The site on this bacterial DUF1330 domain-containing protein posed a problem of mixed chemistry. Aromatic and aliphatic side chains from its strands, helices and loops lay beside exposed backbone groups and charged residues, so a binder had to cover greasy surface without stranding polar groups away from water. The starting design was a 65-residue minibinder with two helices, the first of which supplied most of the interface. Nothing was measured at the bench: the structures and the effects on binding were all computed.

Target sequence: MAAYLVAFVTAHGLDWFSAYQANVPPIVRKHGGRYLAVPKSIPNAVEILEGMASAPGAIVLFSFPSMPAIKAFLADPNYAPYRNARIAATESTFFAFENDDGASQFLGQ

Starting binder: NPAVMQELFNQLMYQTFIIARLLQELLELAAAGEPNGPEAREKRRLLAAARARFDELIEESRRLQ

Predicted complex (target, then binder):
Amino acid sequence: MAAYLVAFVTAHGLDWFSAYQANVPPIVRKHGGRYLAVPKSIPNAVEILEGMASAPGAIVLFSFPSMPAIKAFLADPNYAPYRNARIAATESTFFAFENDDGASQFLGQ
Amino acid sequence: NPAVMQELFNQLMYQTFIIARLLQELLELAAAGEPNGPEAREKRRLLAAARARFDELIEESRRLQ
Repeated sequence: MAAYLVAFVTAHGLDWFSAYQANVPPIVRKHGGRYLAVPKSIPNAVEILEGMASAPGAIVLFSFPSMPAIKAFLADPNYAPYRNARIAATESTFFAFENDDGASQFLGQ
Repeated sequence: NPAVMQELFNQLMYQTFIIARLLQELLELAAAGEPNGPEAREKRRLLAAARARFDELIEESRRLQ
């Protein structure tokens, strides 16, 4: 089973990001996370295809082994100063969900 | 210039993604007993390039702020 973290991020400043990049990917990896996808480096890289909501500036996708792994990452004390810096410098919304394995579709497998 | 700032953020995120992926692949090669073969050397070259590009983008962002 895998879980996915979906991060919507609109950055208002970048002074925080050098330290974030240096320190956060190893913490993601510690919790079994992987970077799956990032948008192209263009303005308006996130396109609205349907609906009326405004688009975030970026969507970043990660996989983790489980929902508890995502929560452990977010709660890691070593992440806290970088998490706080991101929250202060961005409009961020994080979503997460678990993927069922194929057996779950068949009830009791 | 929020659009320029967001474009720079997206460029920085792309380099972060590349660096993170290359480091993971290098760890896997080392675990497979191939820490210094041609594939590992190429990945280290690409890693150095991505780190250099990241640093350039950081400097660019400071000039625009």

Each replacement was made in the current lead, meaning the best design up to that point, and judged against it.

## Trial 1: Leu12Gln

Relative to the starting design, Leu12Gln made the predicted interaction neither stronger nor weaker. The leucine, in the first helix, had rested against target Leu14 and Phe17, whereas glutamine kept only the contact with the ring. Its methylene groups may have been enough to cover that spot. The lead was unchanged.

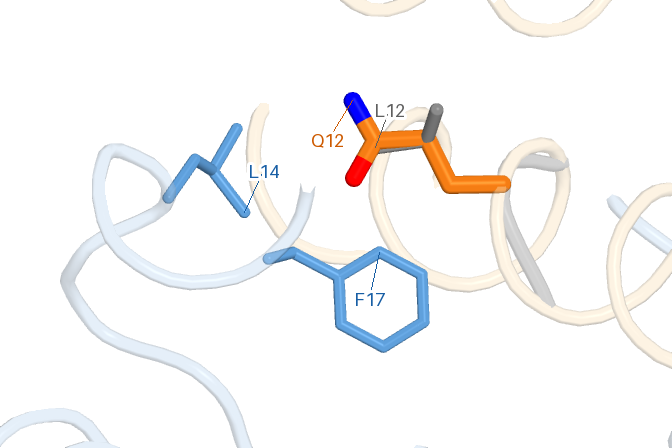
Leu12Gln beside target Leu14 and Phe17, with the old side chain in gray, the new one in orange and target residues in blue. These views use one predicted model apiece and draw its polar contacts as dashes; the text counts only contacts that most of the models share.

## Trial 2: Gln24Ile

Once Gln24Ile was made, the binder was predicted to grip far more loosely, and the replacement was dropped. Glutamine had only grazed target Arg29 and Arg34, and the variant could not be placed reliably on the target, so the contacts did not explain the size of the loss. A branched hydrocarbon may simply be a poor neighbour for arginines.

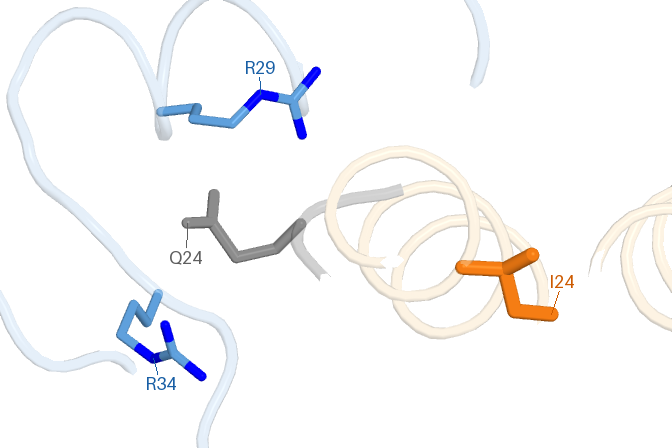
Gln24Ile near target Arg29 and Arg34, with the variant superimposed on the earlier design's pose.

## Trial 3: Gln6Asn

The Gln6Asn variant's modelled grip was far tighter than before, and it became the current lead. Glutamine had hydrogen-bonded to the backbone of target Ala11 and Gly57; asparagine instead nestled against target Thr10 and Gly57. Further along the helix, binder Asn10 moved its hydrogen bond from the backbone of target Gly57 to that of Lys40, and binder Tyr14 settled against target Lys40 and Ser41 as binder Gln11 left that serine. Removing a methylene probably let the helix seat better.

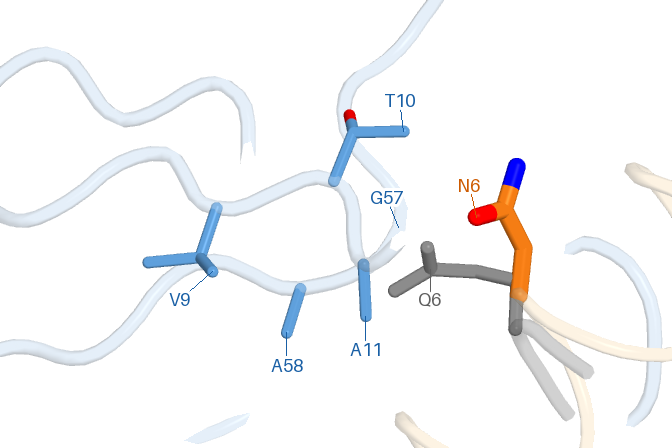
Gln6Asn among target Val9, Thr10, Ala11, Gly57 and Ala58.

## Trial 4: Leu23Glu

With Leu23Glu engineered in, the target was expected to find the binder a tighter partner. Leucine had scarcely reached Arg29, on a target helix, but glutamate formed a salt bridge with it. Binder Met13 also gained contact with target Ala58. Charge pairing was the likely source of the gain, and Glu23 was carried forward with Asn6.

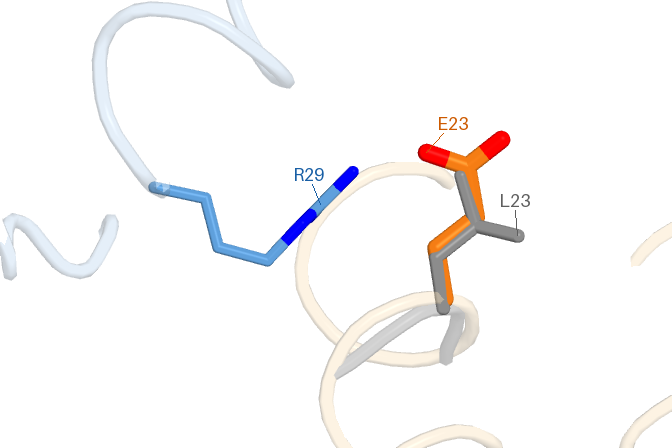
Leu23Glu opposite target Arg29.

## Trial 5: Phe9Ile

The binder with Phe9Ile matched the current lead in predicted binding. The ring had sat among target Val9, Ala11, Leu14, Trp16, Phe17 and Ala58. Isoleucine lost Ala11 and Trp16 from that set but added target Gly57, while binder Met5 picked up target Ala11. An aliphatic group apparently served this hydrophobic pocket about as well, but the lead kept Phe9.

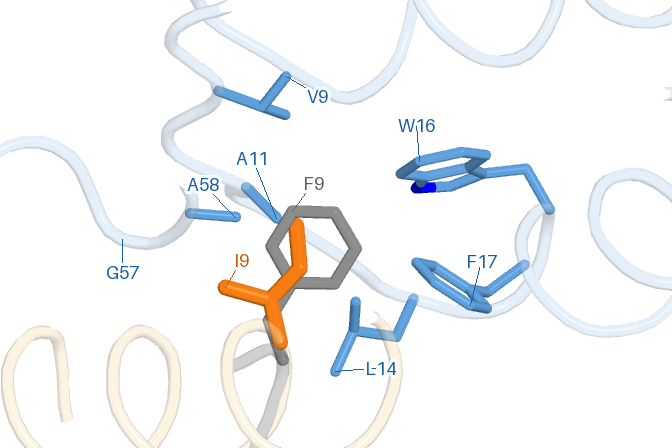
Phe9Ile surrounded by target Val9, Ala11, Leu14, Trp16, Phe17, Gly57 and Ala58.

## Trial 6: Asn6Ser

When Asn6Ser was applied, binding was predicted to persist essentially unchanged. Asparagine had leaned on target Gly57, which serine only brushed. Since these short residues ranked alike and glutamine had fared much worse, compactness seemed to matter more here than any particular contact. Asn6 stayed.

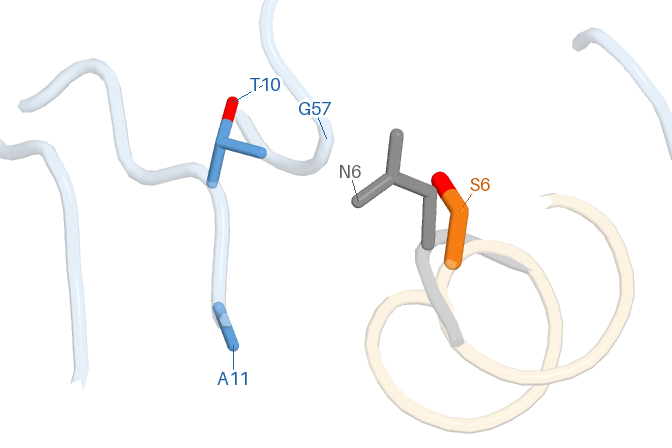
Asn6Ser beside target Thr10, Ala11 and Gly57.

## Trial 7: Glu23Asp

Compared with the current lead, Glu23Asp left the computed interaction about as strong. The shorter aspartate hardly touched target Arg29, and the salt bridge disappeared. Electrostatic attraction acts beyond direct contact, so a nearby negative charge may have sufficed. Glu23 was retained.

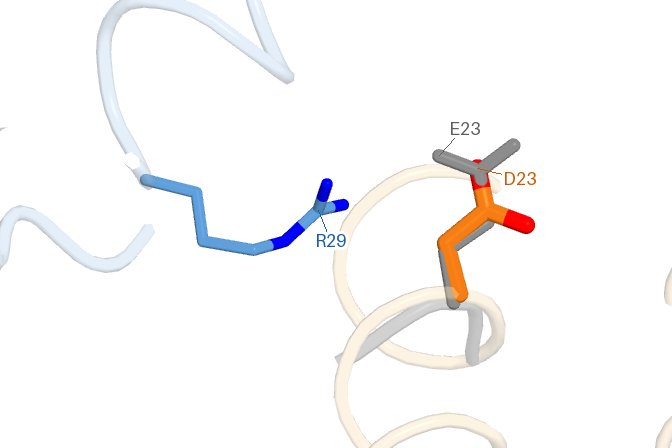
Glu23Asp opposite target Arg29.

## Trial 8: Thr16Phe

After Thr16Phe, the binder was expected to hold on about as tightly as the current lead. Threonine had contacted target Gln21 and Tyr35, and the ring extended this to target Phe17, Tyr20 and Pro25. Binder Ile19, Ala20 and Arg21 gained contacts too, although binder Asn6 lost target Gly57. The broader footprint brought no clear advantage, and Thr16 remained.

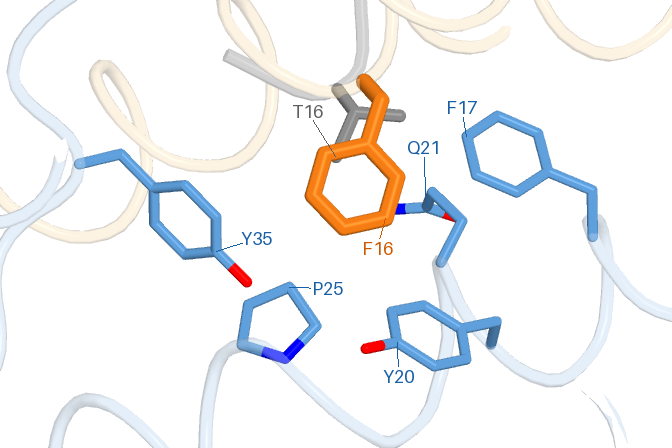
Thr16Phe against target Phe17, Tyr20, Gln21, Pro25 and Tyr35.

## Trial 9: Met5Ile

The Met5Ile variant's predicted grip was tighter than before, and Ile5 joined Asn6 and Glu23 in the current lead. Near the start of the first helix, methionine had lain across target Gly13 and Leu14, whereas isoleucine met Ala11 and Leu14. Hydrogen bonds also appeared from binder Asn6 and Glu7 to the backbone of target Ala11 and Asn44, respectively. The stiffer, branched side chain may have positioned this end of the helix more favourably.

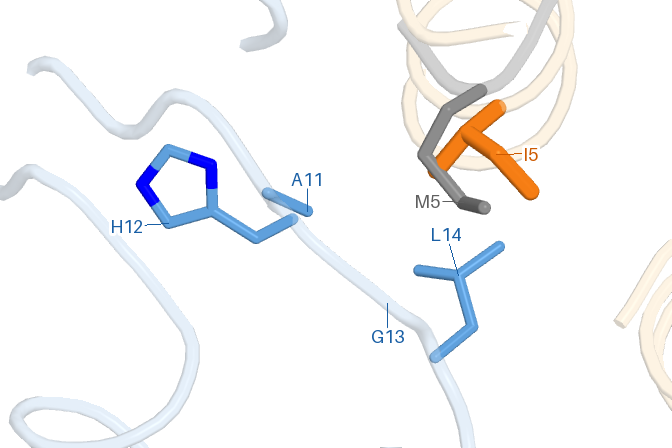
Met5Ile beside target Ala11, His12, Gly13 and Leu14.

## Trial 10: Phe54His

Built with Phe54His, the binder was modelled as a looser partner for the target. From the second helix, phenylalanine had covered target Phe17, Ser18 and Gln21; histidine reached only Gln21. The bond from binder Glu7 to target Asn44 was also lost. The smaller, more polar ring probably covered this target helix less well, and Phe54 was kept.

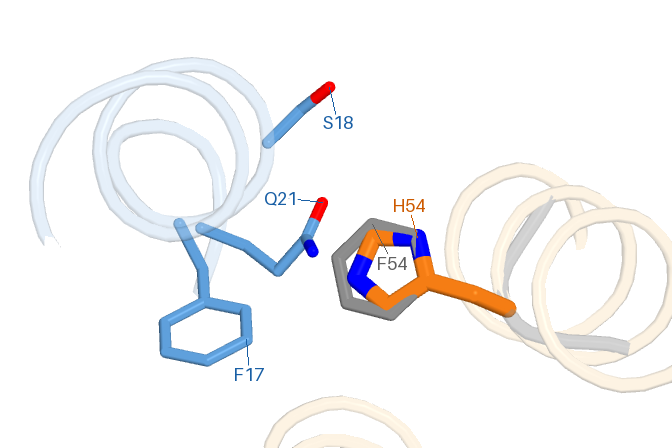
Phe54His facing target Phe17, Ser18 and Gln21.

## Trial 11: Gln11Lys

The binder carrying Gln11Lys drew level with the current lead in computed binding and was not adopted. Both side chains merely skimmed target Ser41, as might be expected of a peripheral position. Binder Glu7 again lost its bond to target Asn44, this time without an evident penalty, suggesting that the bond contributed little by itself.

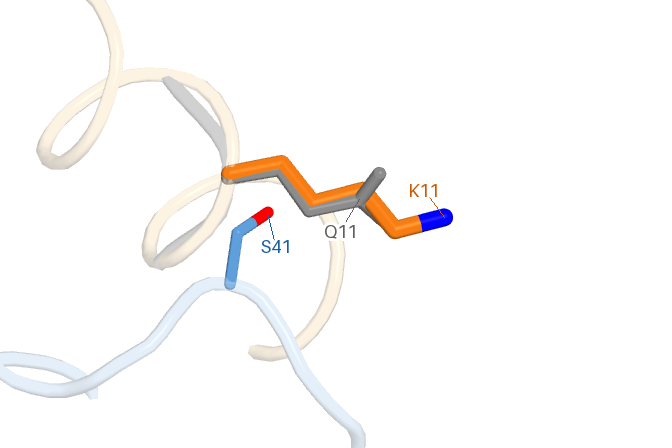
Gln11Lys near target Ser41.

## Trial 12: Phe17Gly

With Phe17Gly applied, the association was predicted to weaken. The binder's ring had spread over target Tyr35, Leu36, Ala37 and Val38, and glycine left only a glancing contact with Val38. A hydrogen bond between binder Gln24 and target Arg29 also went. Lost hydrophobic burial was the likely cause, perhaps compounded by glycine's poor helix propensity. The phenylalanine stayed.

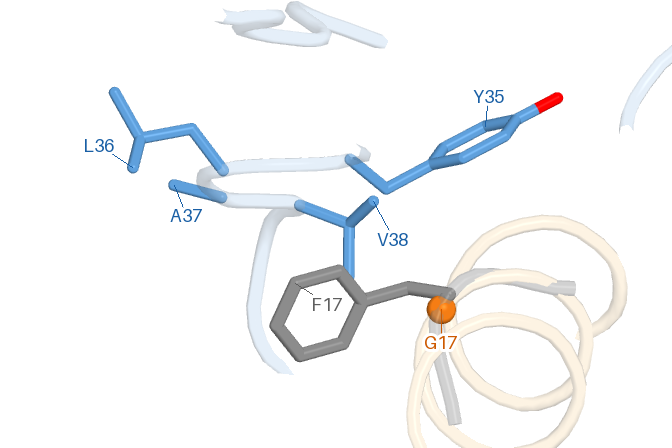
Binder Phe17Gly over target Tyr35, Leu36, Ala37 and Val38.

## Trial 13: Leu27Met

Against the current lead, Leu27Met neither strengthened nor weakened the modelled interaction. Both residues, late in the first helix, rested on target Arg29. Nonpolar side chains of similar size seemed interchangeable there, and Leu27 was retained.

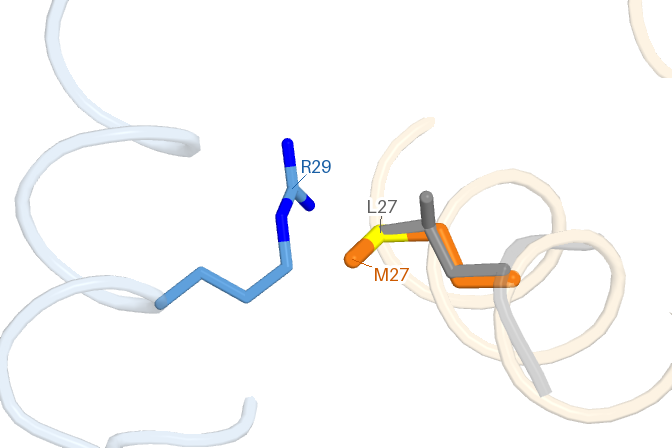
Leu27Met alongside target Arg29.

## Trial 14: Met13Val

Once Met13Val was in place, the binder was predicted to grip about as firmly as before. Methionine had reached target Phe17, Ala58 and Val60; valine kept Ala58 and exchanged the others for target Val38. Binder Arg21 also came close to the like-charged target Arg34. The position apparently allowed more than one hydrophobic arrangement, and the lead kept Met13.

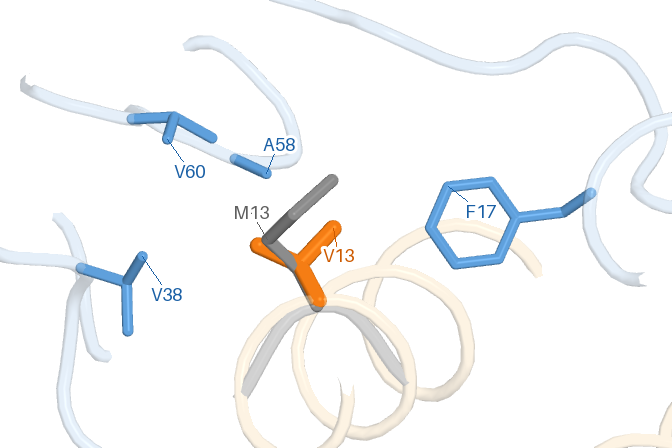
Met13Val among target Phe17, Val38, Ala58 and Val60.

## Trial 15: Glu23Leu

With Glu23Leu introduced, the target was expected to find the binder a looser partner. Restoring the original leucine removed the salt bridge to target Arg29 and left almost no contact in its place. Taken with the aspartate result, this supported a preference for negative charge, and Glu23 stayed.

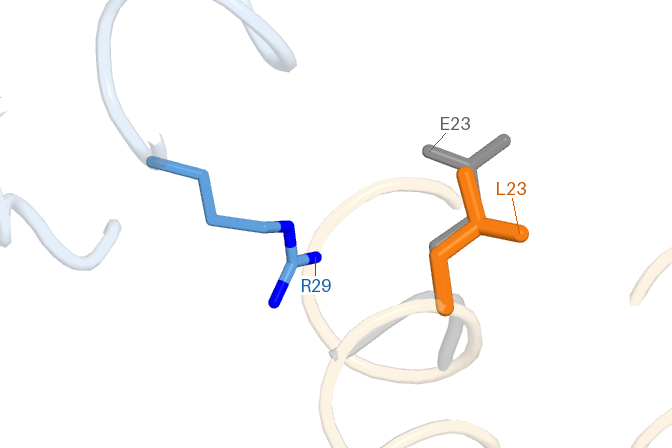
Glu23Leu opposite target Arg29.

## Trial 16: Leu8Tyr

The binder with Leu8Tyr roughly equalled the current lead in predicted affinity and was not carried forward. Leucine had pressed against target Leu14, which tyrosine only grazed. Binder Ser61 also lost touch with that residue, while binder Ile5 gained target His12 and Gly13. The gains and losses around this loop may have cancelled.

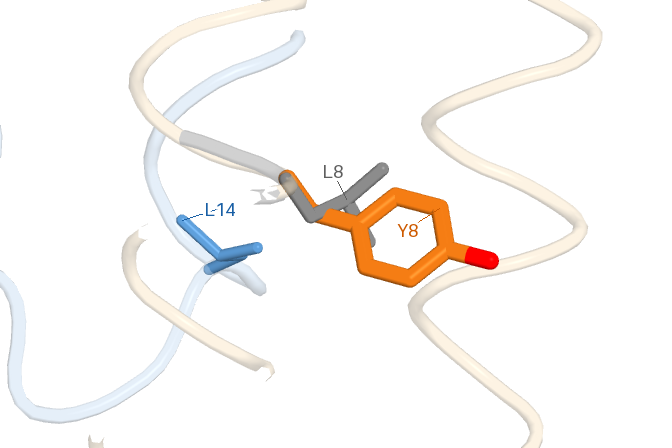
Leu8Tyr beside target Leu14.

## Trial 17: Ala20Arg

When Ala20Arg was applied, computed binding weakened sharply, and the replacement was discarded. Alanine had fitted against target Tyr35; arginine gave that up and only brushed target Pro25. Binder Thr16 also lost target Tyr35, and binder Phe17 lost target Leu36. The long, charged side chain probably could not fit where a methyl group had, and so disturbed its neighbours.

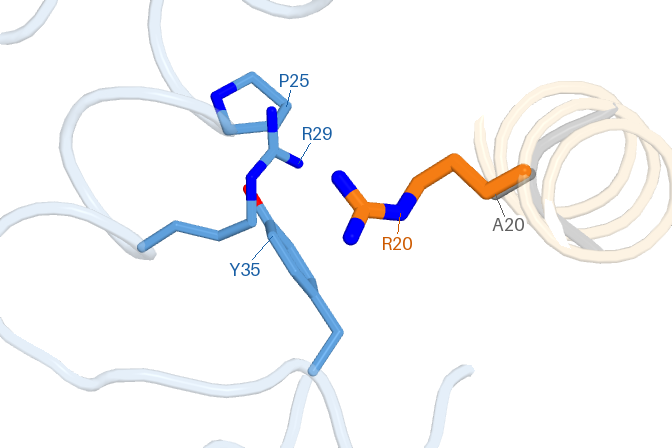
Ala20Arg near target Pro25, Arg29 and Tyr35, with the old binder superimposed on the new pose.

## Trial 18: Phe9Gln

Relative to the current lead, Phe9Gln made the predicted interaction weaker. Glutamine hydrogen-bonded to the backbone of target Val9 and Ala11 but gave up the ring's contacts with target Leu14, Trp16, Phe17 and Ala58. Binder Asn6 and Glu7 lost their bonds to the target backbone, although binder Asn10 gained one to target Ile42. Since isoleucine had been tolerated, the pocket seemed to need hydrophobic bulk that new hydrogen bonds could not replace. Phe9 was kept.

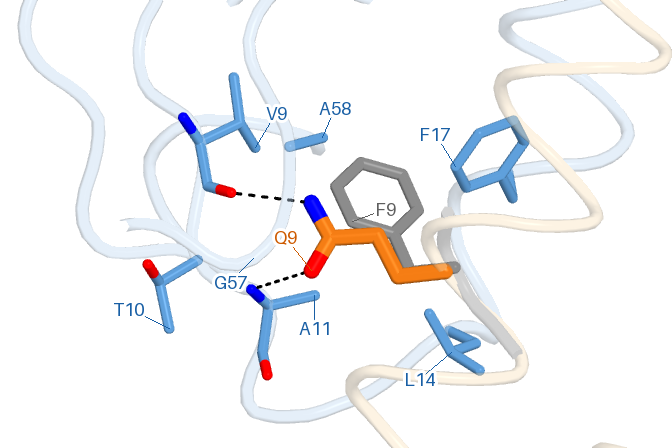
Phe9Gln among target Val9, Thr10, Ala11, Leu14, Phe17, Gly57 and Ala58.

## The resulting design

The best design overall was Met5Ile/Gln6Asn/Leu23Glu, which was predicted to bind far better than the start and had a confidently modelled interface.

Final binder: NPAVINELFNQLMYQTFIIARLEQELLELAAAGEPNGPEAREKRRLLAAARARFDELIEESRRLQ

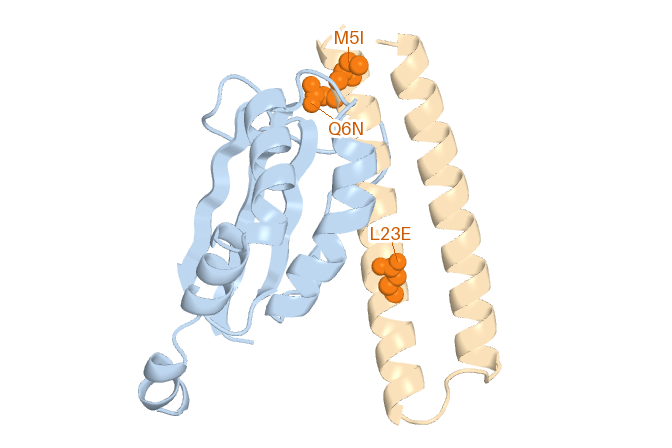
The whole final complex, with the target in pale blue, the binder in pale orange and the side chains that differ from the start as orange spheres.

The predictions favoured a binder with a hydrophobic face built on three positions: a sizeable nonpolar residue at 9 for the pocket around target Val9, Leu14 and Phe17; phenylalanine at 17 over target Tyr35 to Val38; and phenylalanine at 54 against target Phe17, Ser18 and Gln21. Around these, they favoured isoleucine at binder position 5, a short asparagine or serine at 6, a small alanine at 20, and an acidic residue at 23 facing target Arg29. Binder position 24 fared best as the polar glutamine, beside target Arg29 and Arg34.

Binder positions 8, 11, 12, 13, 16 and 27 each tolerated the one alternative tried, and extra contacts alone did not ensure better predicted binding. The changes to avoid, by these predictions, were making 9 or 54 more polar, stripping the side chain from 17, lengthening 6 to glutamine, putting a bulky charged residue at 20, and placing hydrocarbon at 23 or 24 beside the target's arginines.